# A nanobody against a Capnocytophaga alpha/beta hydrolase

The starting design is a nanobody that the model cannot place with confidence on its target, an alpha/beta hydrolase family protein from Capnocytophaga (possibly a single domain). Nothing here has been assayed: all structures and effects on binding are predictions.

Target sequence: MNIKDNLSIYLMPGMAASPKIFERLQFPNNFRVHLLDWITPEKEESLAHYAGRIAVAITEPSPVLLGVSFGGIIVQEIAKQLNDYRKIVLISSVKTQYELPKKMLLARYTNLHKLLPTRTISDLEFWKRFSFSELMTKRIALYEKYIGMRSPAYLDWSIDRIVNWQQKEPLPHTVHIHGDKDPVFPIQYIKNAIVVKNGTHIMIINRYKWFNENLLNILQSN

Starting binder: QVQLVESGGSLVQPGGSLRLSCAASGRTSILKGMGWFRQAPGKEREFVAAINLKDGEINYADSAKGRFTLSRDNTKNTVYLQMNSLKPDDTAVYYCAADKDVPVDVEYGEFDYWGQGTQVTVSS

Predicted structure:
């Protein structure tokens, strides 16, 4: 990839996250930066069909596709439907089903994930009112602006599609950036990633300086 | 462009008190946050307390809350950490840190500038 060329890059946020998670990232002026967002899934919509609906927004040739967490799974499903793409960048995500943690694989066979109380999980005002820690209350308020779609139907759909995602091989031209302190996708299951020391699952937000210092070089590497 | 110098680290008995000081020099007008971190031998550096220089909001780690008080002078060039009821677990090198941006999450965020640290030892 040559930094001198005009570049189209599409950014997909993680589950329940707003594209505002990317607001502190800095790109050179010759990049065309596009923010993708979640749309309401149709009832029982397949991941491939859903990715195709998101892909309608991708109109420029040879795009770079960047996805965070579940957004990383989405951009991989989009890439399978494109005639051409330049690079896939995964942040705090997975590039095969074998990188999913054992608890998610167990949930796939038991369907216990369908018992999750997504109505309670989605209620930010409940958590703000009943927080037992002042620091927890401030942290909820700090990250509230980065939360997007969180309806129970969306969360149920998202969790089910992650748990049941089946991809055996990484897609070509994939670069994976992962934190060694990520509790959602633990580093022990991740192969061949650029490791961000002390990076967490939300490092795109709280380690944005690392990405501003390193992402351009990563995009330039072949 | 900004230099941070800590002082006040010492040996103290359990239950004692210390006051740490961090003086900022250079282009201090660009700073929007200042705070304290600590690192015990063999452990990762951890957040202690920080202040948002724009609005004065102060955040404390759970381990510090109720015992430590962060303050600043009127010039905004110096911050203090008053440490009371010290325990052996508080033994660490304490680092002052400062940032050009308001940190998104002070516990997990990155700070641009760091001091060289001051040793606090609480005897058992």
């Amino acid at each position: 990839m040559n930094i001198k060329d005009n570049l189209s890059i599409y950014l997909m946020p993680g589950m329940a996250a707003s594209p505002k998670i990317f607001e502190r990232l800095q790109f050179p002026n010759n990049f065309r930066v596009h923010l993708l967002d979640w749309i309401t899934p149709e009832k029982e919509e397949s991941l491939a069909h859903y990715a195709g609906r998101i892909a309608v927004a991708i109109t420029e040739p040879s795009p770079v596709l960047l996805g965070v967490s579940f957004g990383g799974i989405i951009v991989q499903e989009i890439a399978k439907q494109l005639n051409d793409y330049r690079k896939i960048v995964l942040i705090s995500s997975v590039k095969t089903q074998y990188e999913l943690p054992k608890k998610m694989l167990l949930a796939r066979y038991t369907n216990l994930h369908k018992l999750l109380p997504t109505r309670t999980i989605s209620d930010l005002e409940f958590w703000k009112r009943f927080s037992f820690s002042e620091l927890m209350t401030k942290r909820i308020a700090l990250y509230e602006k980065y939360i997007g779609m969180r309806s129970p139907a969306y969360l149920d759909w998202s969790i089910d599609r992650i748990v049941n995602w089946q991809q055996k091989e990484p897609l070509p031209h994939t670069v994976h950036i992962h934190g060694d302190k990520d509790p959602v996708f633990p580093i022990q299951y991740i192969k061949n990633a650029i490791v961000v020391k002390n990076g967490t699952h939300i490092m795109i937000i709280n380690r944005y300086k690392w990405f501003n210092e390193n992402l351009l070089n990563i995009l330039q590497s072949n | 462009q900004v230099q941070l110098v800590e002082s006040g680290g010492s040996l103290v008995q359990p239950g004692g008190s210390l006051r740490l000081s961090c003086a900022a020099s250079g282009r201090t007008s660009i700073l929007k946050g200042m705070g304290w971190f600590r690192q015990a031998p063999g452990k990762e550096r951890e957040f202690v307390a920080a202040i948002n220089l724009k609005d004065g909001e102060i955040n404390y780690a759970d381990s510090a809350k109720g015992r430590f008080t962060l303050s600043r002078d009127n010039t905004k060039n110096t911050v203090y950490l008053q440490m009371n009821s010290l325990k052996p677990d508080d033994t660490a090198v304490y680092y002052c840190a400062a940032d050009k941006d308001v940190p998104v999450d002070v516990e997990y965020g990155e700070f641009d500038y760091w001091g060289q640290g001051t040793q606090v030892t609480v005897s058992s």

Numbering runs sequentially along each chain and follows no antibody scheme. Every mutation is in the binder, and each variant is built from, and compared with, the best design so far.

## Acidic positions in CDR3

We begin with Asp105Gln and Glu110Gly in CDR3, the third binding loop, where neither original residue has a known partner. On this prediction, the pair would make binding weaker. The pose remains uncertain, so contacts cannot explain the loss, and the starting design stays.

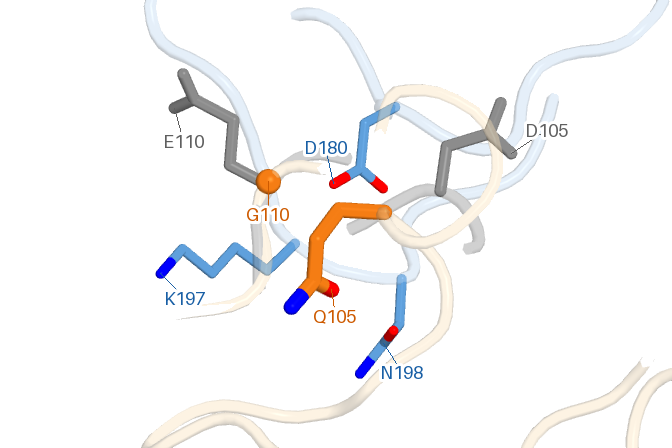
Asp105Gln and Glu110Gly near target Asp180, Lys197 and Asn198, with the old binder laid onto the new pose (old side chains gray, new orange, target residues blue). Dashes in these pictures mark polar contacts in a single prediction; some don't hold up in repeat predictions, and the text doesn't count them.

Glu107Arg and Glu110Asp reverse one charge and shorten another acidic side chain, again with no established contacts. The model expects binding to rise, and both mutations are kept. A pose emerges: Asp110 packs against target Arg207 and Lys209 and makes a backbone hydrogen bond with Lys209. Arg107 lies against target Arg139 despite their like charges. A short acid plausibly suits the basic patch, but the credit belongs to the pair.

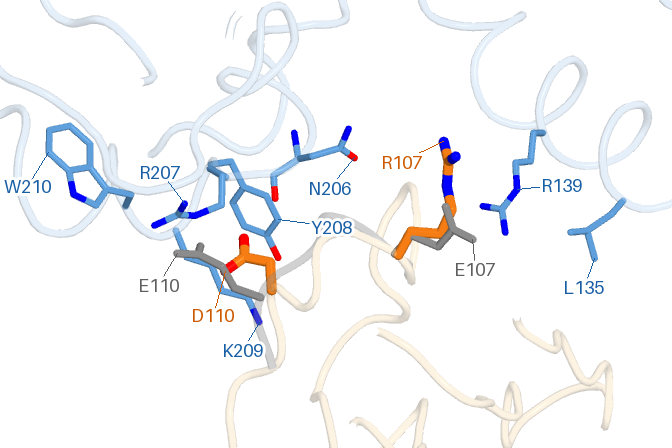
Glu107Arg and Glu110Asp, with target Arg139 and the stretch from Asn206 to Trp210.

## Contacts around Asn206, Tyr143 and Arg139

Tyr108Leu replaces a ring resting on target Thr200 and Asn206, while Asp112Asn neutralizes a salt bridge to target Lys209. Together they lower predicted affinity sharply. The model can no longer place the binder reliably. Losing the broad aromatic surface, the charge pair or both could be responsible.

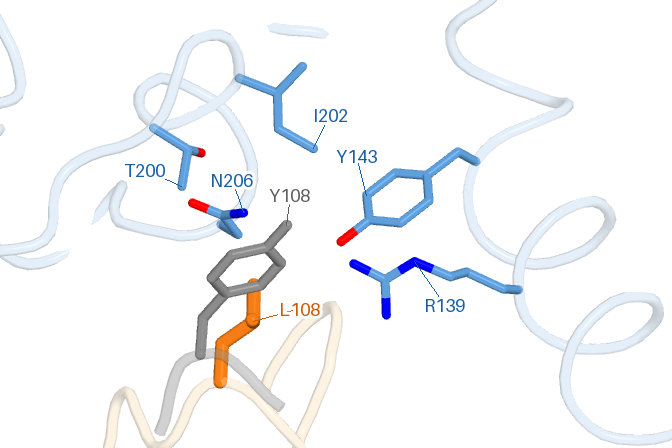
Tyr108Leu, with target Thr200, Asn206 and their neighbors.

Ile58Ser alters a CDR2 residue with no steady target contact. It comes with Asp105Ile, at a residue that packs on and hydrogen bonds to target Tyr143. In the model, this variant hurts binding badly, and the pose becomes uncertain. Isoleucine's side chain cannot hydrogen bond, which is a likely cause, though Ile58 might also support the nanobody's structure.

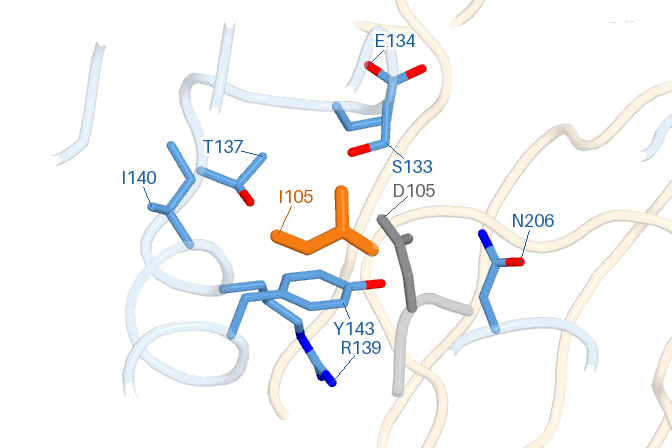
Asp105Ile, with target Arg139, Tyr143 and Asn206 among the surrounding residues.

Arg107Leu removes the positive charge beside target Arg139, and Asp110Glu lengthens the acid at target Arg207 and Lys209. The predicted effect on binding is unfavorable, and no dependable pose remains. Relieving a like-charge contact is evidently not enough here. Perhaps the arginine packs usefully, or the extra carbon at 110 spoils the fit.

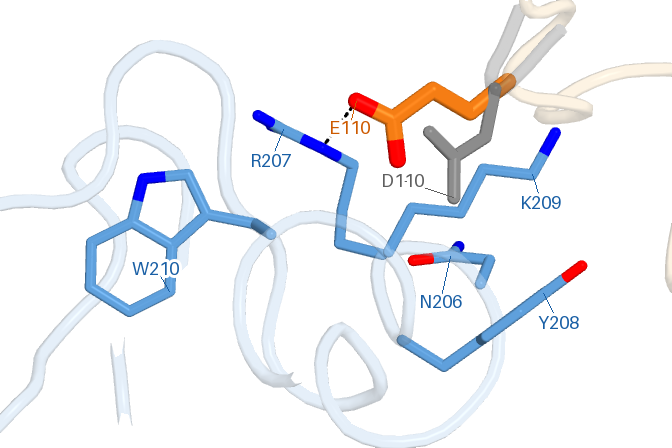
Asp110Glu beside target Asn206 through Trp210.

## The Arg24 edge and the Arg207–Lys209 patch

Val102Phe enlarges a residue that only grazes target Arg24, and Asp110Leu puts a hydrocarbon in place of the acid at Arg207 and Lys209. With both introduced, computed affinity falls steeply. The binder has no settled position. Leucine resembles aspartate in shape but lacks its charge, suggesting that shape alone may not satisfy this patch.

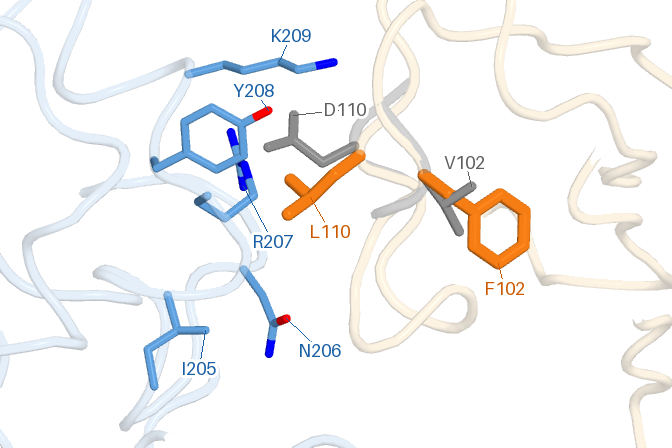
Val102Phe and Asp110Leu, laid onto the earlier design's pose, with target Ile205 through Lys209.

Asp105Glu extends the residue bonded to target Tyr143, while Asp110Tyr brings a large ring to the Arg207–Lys209 contact. On this prediction, the two would make binding much weaker. Confidence in the pose is lost. Glutamate may overshoot its partner, or tyrosine may be too bulky and lack the needed charge.

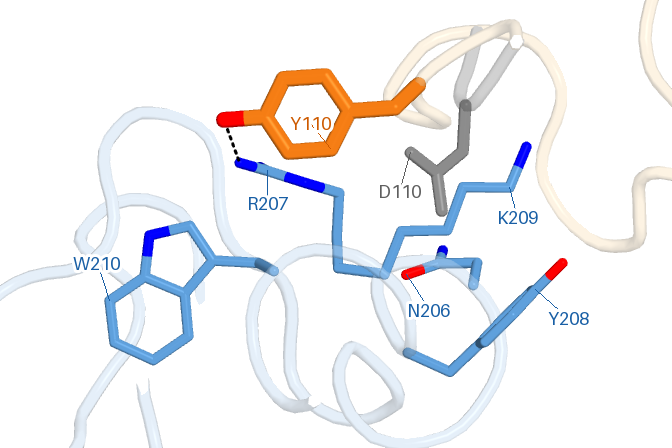
Asp110Tyr beside target Asn206 through Trp210.

Asn52Arg changes a CDR2 residue with no lasting target contact, and Val102Trp changes the one brushing target Arg24. The model expects binding to rise, making this the best design so far. Trp102 forms a backbone hydrogen bond with Arg24, while Arg52 finds no steady partner. The loop may sit better against Arg24, though an indirect contribution from Arg52 cannot be excluded.

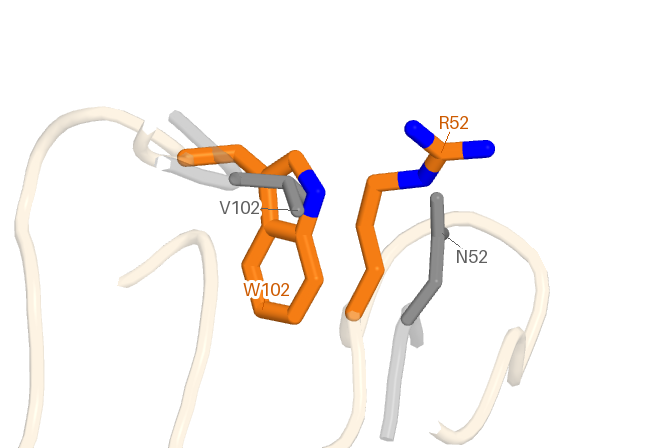
Val102Trp and Asn52Arg, with no target residue close enough to be drawn.

Val104Asp puts a charge where valine packs against target Arg24, Tyr146 and Ile205. Alongside it, Asp110Gln neutralizes the acid at Arg207 and Lys209. This combination greatly lowers predicted affinity and leaves the pose unresolved. Shedding water from a carboxylate beside nonpolar side chains is probably costly, and glutamine offers the basic patch no countercharge.

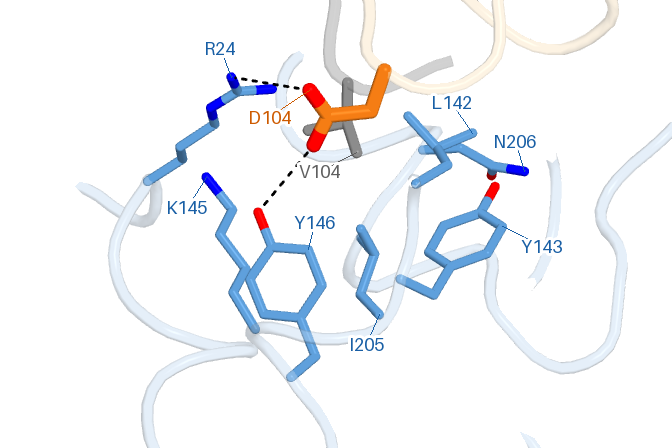
Val104Asp, with target Arg24, Tyr146 and Ile205 among its neighbors.

Trp102Gln replaces the residue bonded to target Arg24, paired with Asp110Tyr at the Arg207–Lys209 contact. In the model, these hurt binding severely, and no reliable pose is found. Tyr110 has now appeared in two much weaker predictions, so it is the likelier culprit and we learn little about Gln102.

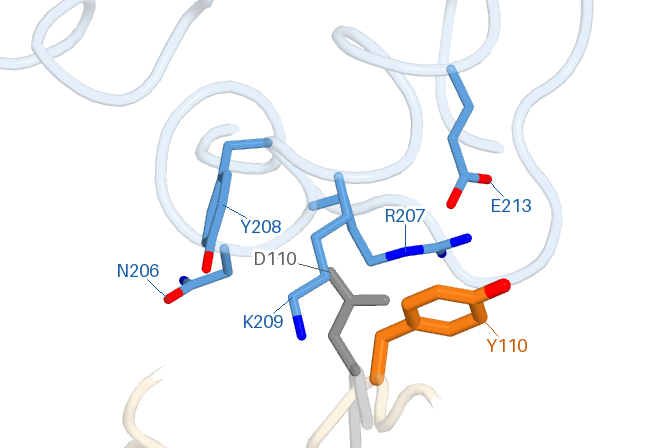
Asp110Tyr, laid onto the earlier design's pose, with target Asn206 through Lys209 and Glu213.

Gly33Ala adds a methyl group in CDR1, at a position without steady target contact, and Trp102Pro again changes the partner of target Arg24. The predicted effect is strongly favorable, and both are carried forward. Pro102 keeps the backbone hydrogen bond, so the tryptophan ring is not needed for it. Binder Asp101 gains a salt bridge to Arg24 and hydrogen bonds to target Tyr208, one involving backbone, while Val104 loses contact with Ile205. Proline may hold the loop in a shape that presents Asp101. Ala33 still has no steady contact but could also stiffen the binder.

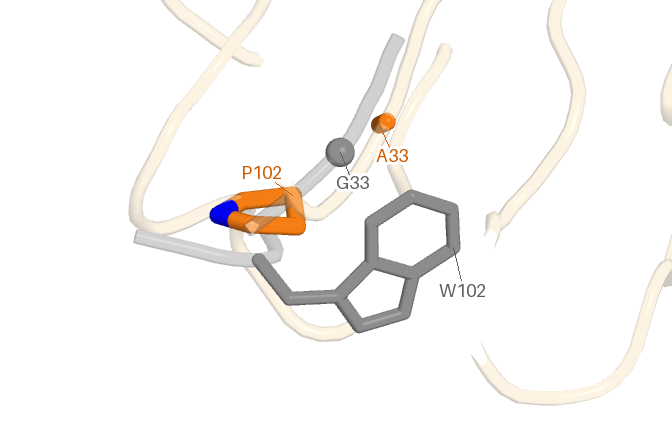
Trp102Pro and Gly33Ala, with no target residue close enough to be drawn.

## The surface from Arg139 to Lys209

Arg107Lys keeps the charge next to target Arg139, while Tyr108Gly removes the ring on Thr200 and Asn206. With these introduced, computed affinity drops sharply. Lys107 has no steady contact, and Gly108 only skims Asn206 and Arg207. Binder Val104 picks up target Leu142, but Asp105 loses a backbone hydrogen bond to Asn206. Lost packing and added flexibility probably loosen the loop.

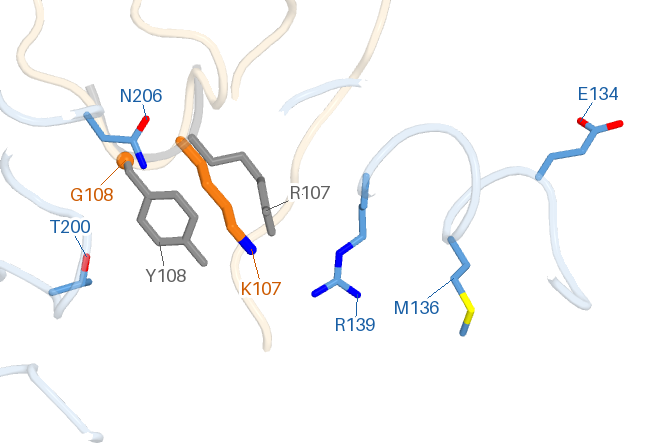
Arg107Lys and Tyr108Gly, with target Arg139, Thr200 and Asn206.

Glu57Asn changes a CDR2 residue with no steady partner. Asp110Glu lengthens an acid that now forms a salt bridge with target Arg207 as well as its backbone bond to Lys209. On this prediction, the pair would make binding far weaker, and the pose is again uncertain. Glu110 keeps the charge yet accompanies a second loss, suggesting that side-chain length matters.

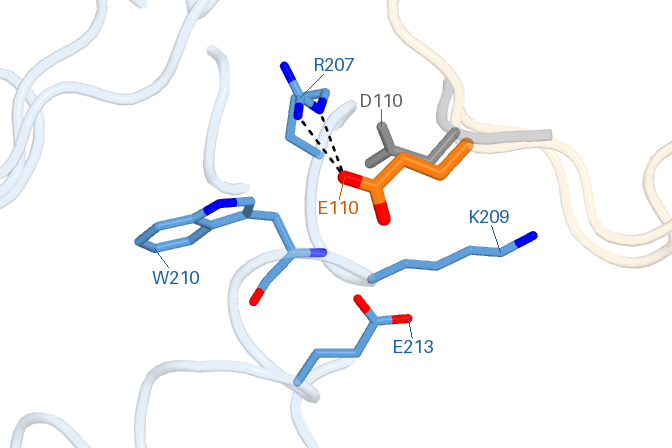
Asp110Glu, with target Arg207, Lys209, Trp210 and Glu213.

Val104Ala trims the residue now packed against target Tyr143 and Tyr146, and Arg107Asp places an opposite charge by target Arg139. The model expects binding to fall a long way. Ala104 contacts Leu142 and Tyr143 but leaves Tyr146, and Asp107 scarcely reaches Arg139. Binder Asp101 and Asp105 lose backbone bonds to Lys209 and Asn206, respectively, and Tyr108 leaves Thr200. The shorter side chains seem to let the loop shift, with no salt bridge gained in return.

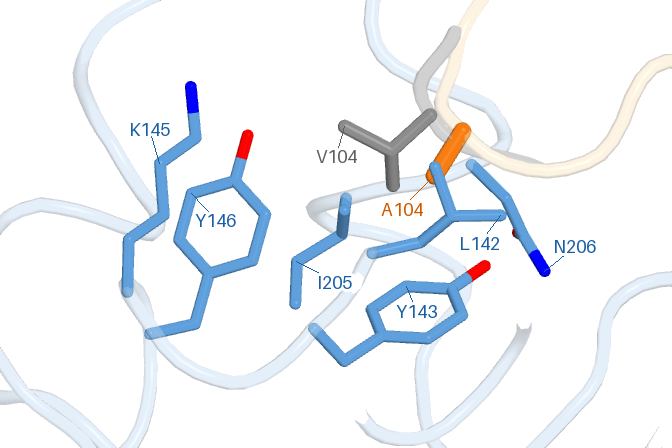
Val104Ala, with target Leu142, Tyr143, Tyr146 and nearby residues.

## The interface as a whole

The best design overall carries Gly33Ala, Asn52Arg, Val102Pro, Glu107Arg and Glu110Asp. It has a confidently modelled interface and is predicted to bind far better than the start.

Final binder: QVQLVESGGSLVQPGGSLRLSCAASGRTSILKAMGWFRQAPGKEREFVAAIRLKDGEINYADSAKGRFTLSRDNTKNTVYLQMNSLKPDDTAVYYCAADKDPPVDVRYGDFDYWGQGTQVTVSS

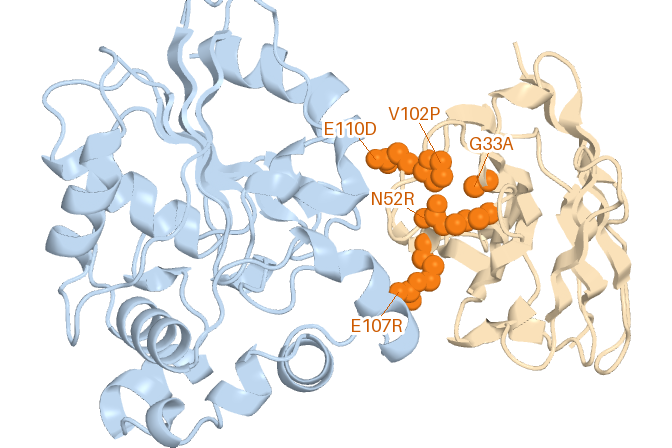
The whole complex, with the target pale blue, the binder pale orange and the side chains that differ from the start as orange spheres.

The predictions favor an interface carried by CDR3, with a framework contact from binder Glu44 to target Lys197. Because mutations came in pairs, individual preferences are inferences.

The target's basic residues appear to want short acids: binder Asp101 for Arg24, Asp110 for Arg207, and Asp99 and Asp112 for Lys209. Between the charges, the predictions favor close packing, with binder Pro103 on target Asn206 and Tyr208, Val104 on Tyr143 and Tyr146, and aromatic Tyr108 on Thr200 and Asn206. Asp105 supplies hydrogen bonds to Tyr143 and Asn206. Proline at 102 seems to shape the loop well, and arginine at 107 packs on target Arg139 despite its charge.

Above all, the predictions argue against replacing Asp110, even with glutamate. They also disfavor shrinking or charging Val104, removing the ring of Tyr108, replacing Asp105, neutralizing Asp112, and swapping Arg107 on the basis of charge alone.